Much of this site on a putative metal-dependent hydrolase from Pedobacter consists of helix ends and loops, where nonpolar side chains lie among charged groups and exposed backbone. A binder has to cover the greasy patches while offering partners to the polar groups it takes away from water.

The target sequence is: MHDLESLKYPIGEYNPPKTITENVLKEWIEQLATLPQEIVEITTGLSNTDLEIPYRPDGWTVRQVVHHLADSHINAYTRVHLTLTEDNPTVRPYHEERWAELADGKTEDIQLSIDILNAMHKRLVALLKTLDINAFDRTYFHPGAEKQFTLGYLVGNYAWHGKHHLAHIQLTLK

The starting design, a three-helix minibinder of 74 residues, is: GFTDEELREFFKMFDKMSKKQLKAMLKMLQERLERLKEEWEKAKKAGDEAKAQATLEQIWEVTQLRAMIKIVLQ

Here is the predicted structure of the unmutated complex.
Amino acid sequence: MHDLESLKYPIGEYNPPKTITENVLKEWIEQLATLPQEIVEITTGLSNTDLEIPYRPDGWTVRQVVHHLADSHINAYTRVHLTLTEDNPTVRPYHEERWAELADGKTEDIQLSIDILNAMHKRLVALLKTLDINAFDRTYFHPGAEKQFTLGYLVGNYAWHGKHHLAHIQLTLK
Amino acid sequence: GFTDEELREFFKMFDKMSKKQLKAMLKMLQERLERLKEEWEKAKKAGDEAKAQATLEQIWEVTQLRAMIKIVLQ
């Protein structure tokens, strides 16, 4: 039986396994590697009218969702680098809703954010593939959640996040 | 858009329908969505804000129904 959470979380909430194995990490890294092309494919042929449809009532437009993916993953990129170079660094939370409502997120060509995702994901994936499994046990502190998380958790969360918003666009327009 | 209660009733209904029925309904909703998008674009170009808003609300309703059917078909 399906319920309303299926609309909000079409691929479910992020629920990583208790033990994050090498095979799981390999899968997540591959998801990050393919995400920019998946965004190109789902947005190819969308009109300006399509991009201005909110993916849910009172929510972001499809244009804002694409720009949000770039905003969010810029922050992920930074957090990965901090976690690899510092001992349990405090990462800075950001106000994603307020970022999405700025003029660039509302009006600019989605190609700008697709280009950001293309370049950034390539560099991020290249880095992640150099790491021993033990590197993914390194931690960071998120003051908004008042919790410590591992690099492995972070990688899985952003692989999920990309798929999560792809599903929103797909359900809305495809 | 539809209320939460209306959406729950739609999910109950879709969960009882055959795949063939659901695919037929999805096709009809897709065709309606395309017509609504044209209507929305026309209202916006005409500066008819009331019509544009009403059409957008219909787009949301159709989009919600399509999304639920796709989820049930998965």

All structures and binding outcomes here are computed, and none comes from an experiment. Each round mutates the incumbent, the best design so far, and its mutations carry forward only if they improve on it.

Round 1 combines Phe11Val and Asp15Gln on helix 1, which presumably makes the binder inferior to the incumbent. Binder Phe11 spreads across target His2, Asp3, Leu4 and Leu7, while Asp15 hydrogen-bonds to His2, including its backbone. Both replacements only graze His2, so lost packing and lost hydrogen bonds may each contribute.

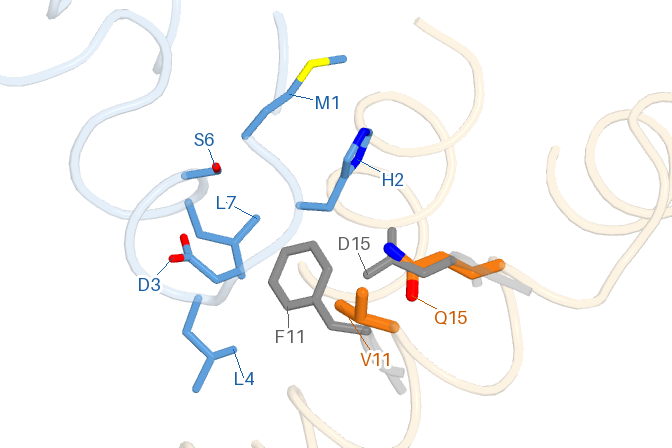
Phe11Val and Asp15Gln near target His2, Asp3, Leu4 and Leu7, with old side chains gray, new ones orange and target residues blue. These views use one predicted model apiece and draw its polar contacts as dashes; a bond that most other predictions lack is treated as absent in the text.

In round 2, with Arg8Trp, Asp15Trp and Lys70Val included, the binder is expected to underperform the incumbent badly. No reliable bound structure emerges to explain why. The original residues touch target Leu4, His2 and the C-terminal backbone respectively, and valine cannot supply the side-chain hydrogen bonds of lysine.

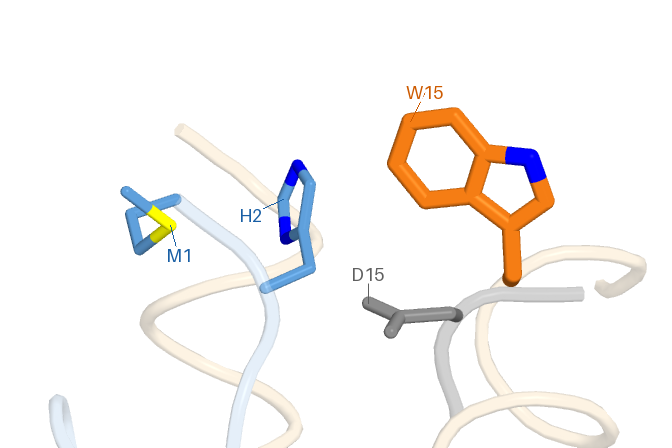
Asp15Trp beside target Met1 and His2.

With Asp15Tyr and Trp60Phe in round 3, the modelled binder holds the target about as firmly as before. Tyr15 gives up the hydrogen bonds to target His2. On helix 3, Phe60 keeps target Pro54 and Pro57 and adds Arg56. A loss and a gain may cancel, or both may matter little.

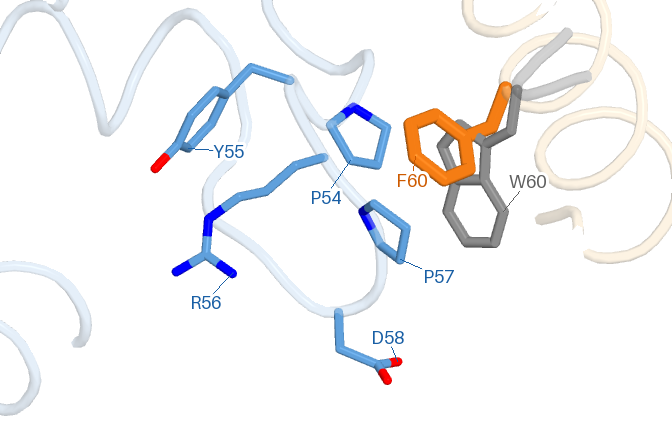
Trp60Phe by the target loop from Pro54 to Asp58.

Round 4 puts Lys37Tyr and Thr63Gln on the binder, and predicted binding is roughly flat. On helix 2, Tyr37 exchanges a salt bridge with target Asp50 for contact with Thr49, keeping Ile53. Gln63 adds a hydrogen bond to the backbone of target Thr172, perhaps compensating for the missing charge pair.

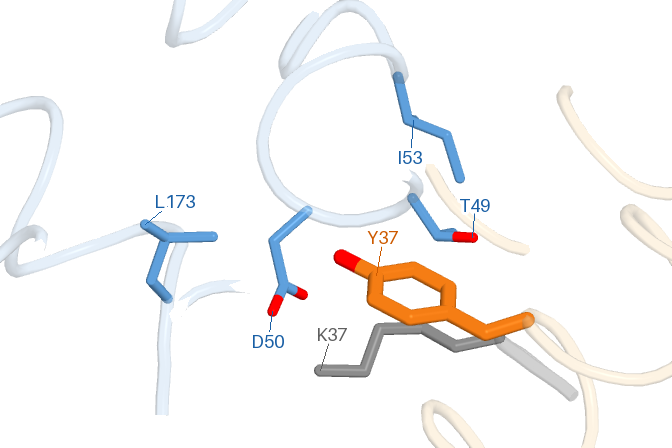
Lys37Tyr with target Thr49, Asp50, Ile53 and Leu173.

Round 5 brings Asp4Leu and Phe11His, presumably leaving the binder far inferior to the incumbent. Both original residues rest against target Leu4, and the mutant cannot be placed with confidence. Histidine is smaller and more polar than phenylalanine, so it may suit the target's leucines poorly, though its effect is not isolated.

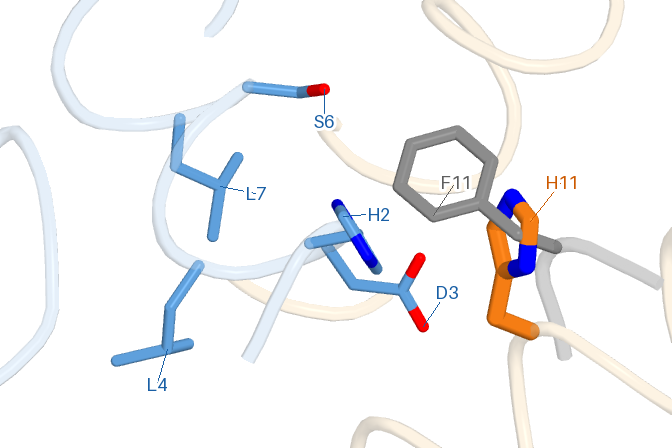
Phe11His among target His2, Asp3, Leu4, Ser6 and Leu7.

Carrying Leu7Met and Met68Asn, the round 6 binder is predicted to underperform the incumbent. Binder Met7 preserves the contact with target Leu4, but Asn68 scarcely reaches target Leu7, which Met68 covers. A short amide is probably a poor partner for that hydrocarbon.

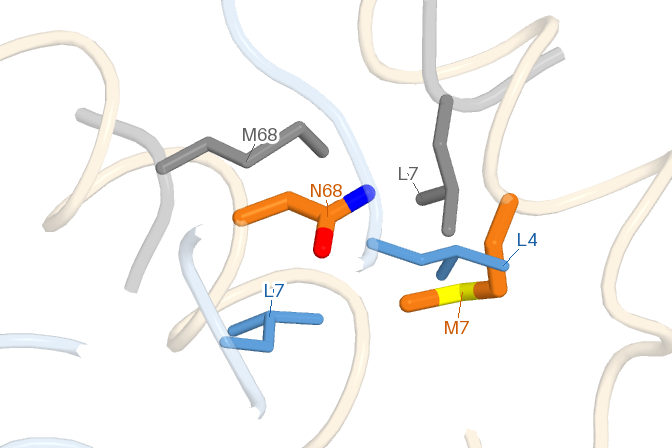
Binder mutations Leu7Met and Met68Asn near target Leu4 and Leu7.

With Asp15Phe and Trp60Phe in round 7, the computed grip is essentially unchanged. Phe15 leans on target His2 without hydrogen-bonding, and Phe60 again adds target Arg56. The result echoes round 3, and the starting design remains the incumbent.

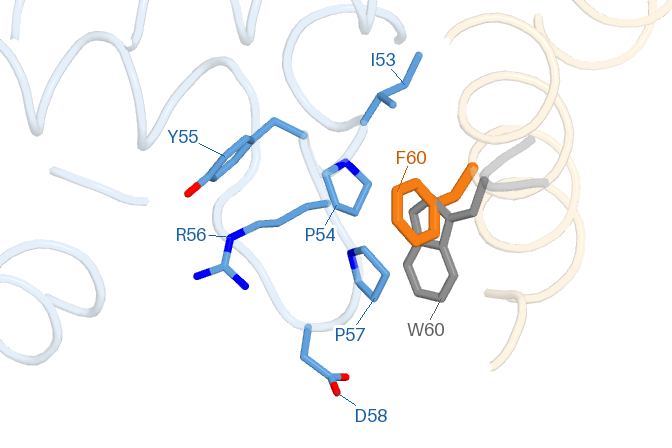
Trp60Phe alongside target Ile53 through Asp58.

Round 8 introduces Trp40Gln, Ile71His and Val72Tyr, and predicted binding falls sharply. In the incumbent, Trp40 covers target Thr49 and Glu52, Val72 touches His2, and Ile71 nestles among His2, Ser6, Leu7 and Leu171. The mutant has no trustworthy placement. A polar ring in that partly greasy niche is one plausible cause among the three mutations.

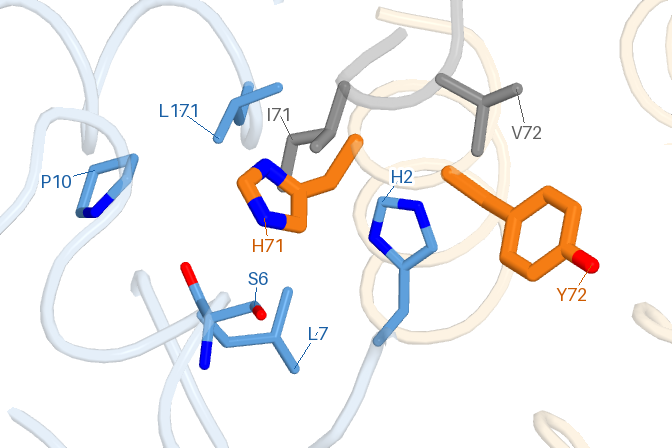
Ile71His and Val72Tyr with target His2, Ser6, Leu7, Pro10 and Leu171.

Round 9 pairs Lys45Ala with Trp60Phe, which presumably makes the binder superior to the incumbent. Position 45 on helix 2 has no lasting target contact before or after, while Phe60 lies along target Pro54, Arg56 and Pro57. Unlike in rounds 3 and 7, binder Asp15 is intact, so a benefit from phenylalanine may now show through. Alanine could also help indirectly by favoring the helix. Both mutations carry forward.

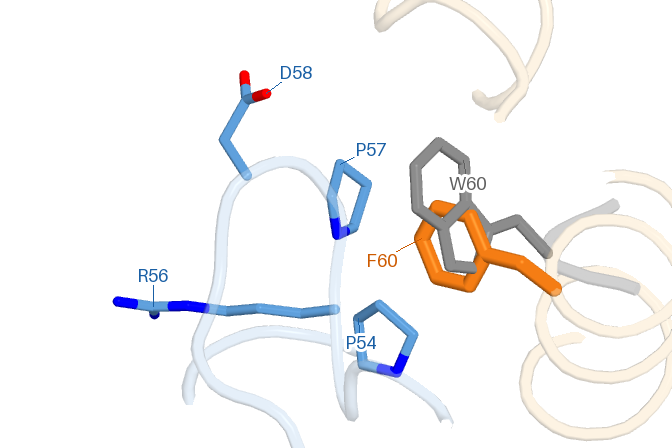
Trp60Phe next to target Pro54, Arg56, Pro57 and Asp58.

With Arg8Trp and Gln64Met included in round 10, the binder is expected to trail the new incumbent. Trp8 meets target Met1 and Asp3 in place of Leu4. Met64 reaches target Leu7, Arg56 and Pro57, where glutamine only brushes Pro57. Leaving Leu4 may cost more than the added contacts repay.

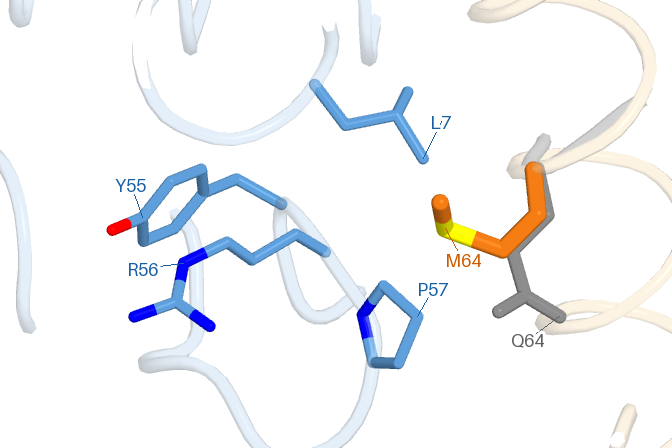
Gln64Met with target Leu7, Tyr55, Arg56 and Pro57.

With Trp40Val and Ile59Thr in round 11, the modelled binder holds the target more firmly. The smaller side chains keep their respective partners, target Thr49 and Ile53. Elsewhere, binder Lys44 gains a salt bridge to target Glu52, binder Leu56 also meets Glu52, and Phe60 shifts from target Arg56 and Pro57 to Ile53. Removing bulk may let the helices settle differently. This design becomes the incumbent.

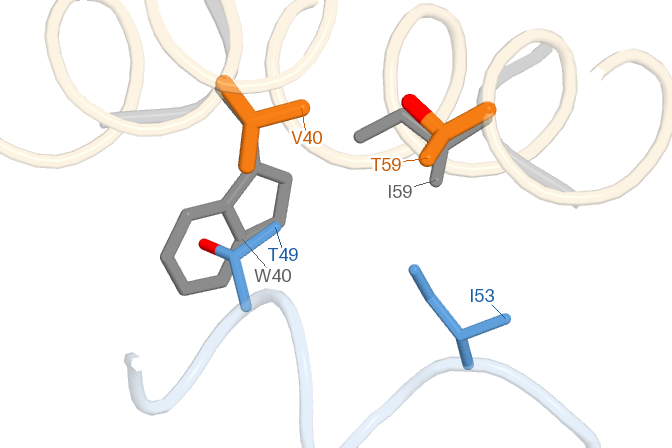
Trp40Val and Ile59Thr facing target Thr49 and Ile53.

Round 12 applies Val40Trp, Thr59Ile and Thr63Met, and predicted binding goes up. The first two mutations undo round 11: Trp40 covers target Thr49, Glu52 and Ile53, Ile59 stays on Ile53, and the salt bridge from binder Lys44 disappears. Where Thr63 touches only target Ile53, Met63 also reaches Tyr55, Thr172 and Leu173.

This new incumbent differs from the round 9 design only by Thr63Met, which therefore accounts for the advance over that design. The long, flexible, nonpolar side chain probably fills space between the target's loop and its C-terminal helix that threonine cannot span. Glutamine, tried in round 4, has similar reach but a polar tip.

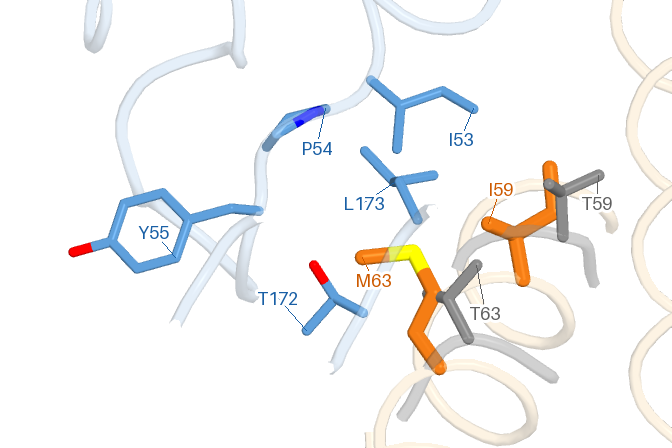
Thr63Met and Thr59Ile amid target Ile53, Pro54, Tyr55, Thr172 and Leu173.

Round 13 tries Leu7Tyr, Asp15Leu and Phe60Met, presumably giving a binder inferior to the incumbent. Tyr7 and Met60 keep the target partners of their predecessors, but Leu15 can only rest against target His2, without hydrogen bonds. Binder Arg8 and Phe11 also lose target Leu4, and Met63 loses Tyr55, so the cost may be spread widely.

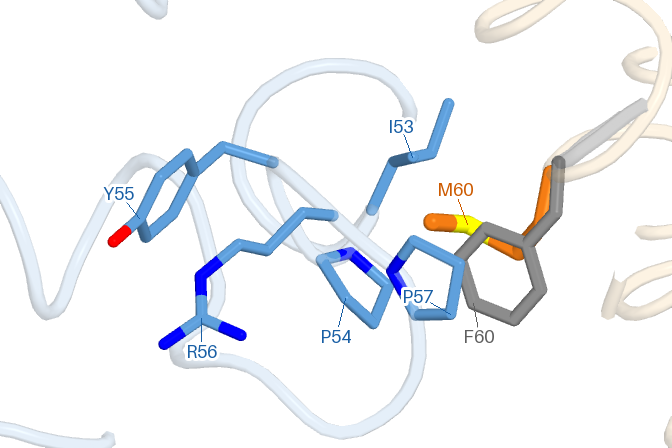
Phe60Met along target Ile53 through Pro57.

Bearing Asp15Phe and Lys70Tyr, the round 14 binder is predicted to fall far short of the incumbent. Phe15 and Tyr70 still touch target His2 and Leu171, but the hydrogen bonds to His2 and to the backbone of Gln170 and Lys174 are gone. Since Asp15Phe is tolerated in round 7, suspicion falls mainly on Lys70Tyr. Lysine's positive charge generally suits the free carbonyls at a helix end.

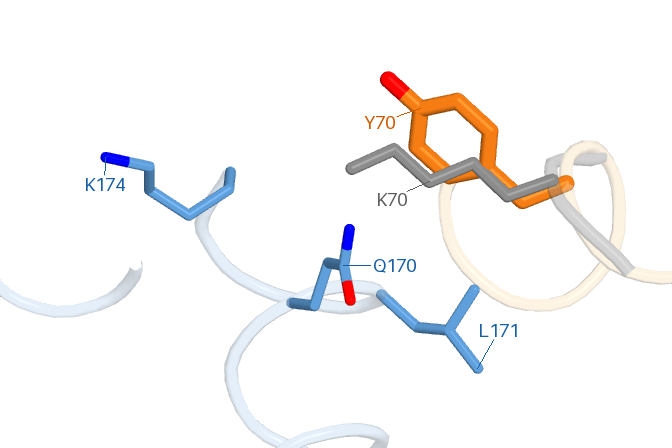
Lys70Tyr near target Gln170, Leu171 and Lys174.

With Lys12Phe and Lys37Arg in round 15, the modelled binder holds the target less firmly. Phe12 makes fuller contact with target Met1 than lysine does. Arg37 retains target Ile53 and the Asp50 salt bridge but drops Thr49, and binder Phe11 loses target Leu4. Contact with a probably mobile terminal residue may be poor compensation.

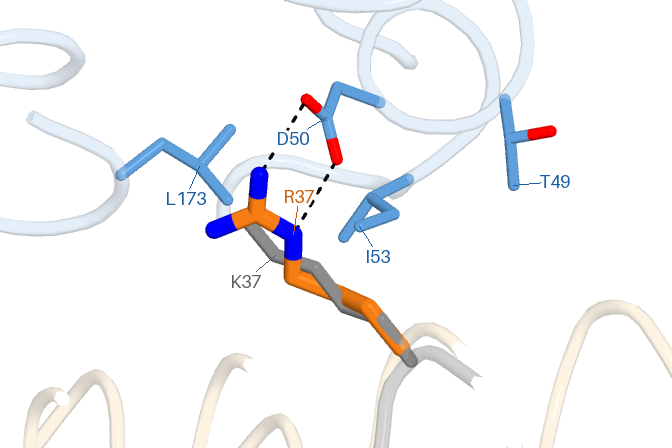
Lys37Arg beside target Thr49, Asp50, Ile53 and Leu173.

The best design overall comes from round 12. It carries Lys45Ala, Trp60Phe and Thr63Met, has a confidently modelled interface, and is predicted to bind far better than the start.

Its sequence is: GFTDEELREFFKMFDKMSKKQLKAMLKMLQERLERLKEEWEKAKAAGDEAKAQATLEQIFEVMQLRAMIKIVLQ

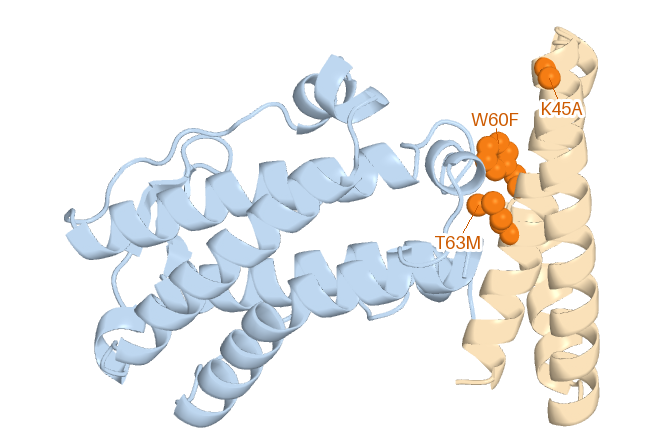
The final complex, with the target pale blue, the binder pale orange and the side chains changed from the start as orange spheres.

The predictions favor a binder with a nonpolar center flanked by polar anchors. On helix 3, the best-supported choice is methionine at position 63, linking target Ile53 and Tyr55 to Thr172 and Leu173. Phe60 suits the proline-bearing loop, while Phe11, Met68 and Ile71 cover the target's leucines, although none of these is tested alone. Positions 40 and 59 accept smaller residues as a pair.

At the edges, the favored design keeps Lys70 on the target's C-terminal backbone, Asp15 on target His2 and Lys37 opposite target Asp50, with the last two apparently more negotiable. The predictions argue against small or polar residues at binder positions 11, 68 and 71, against removing the amine at position 70, and against adding aromatic bulk toward target Met1 at the expense of Leu4.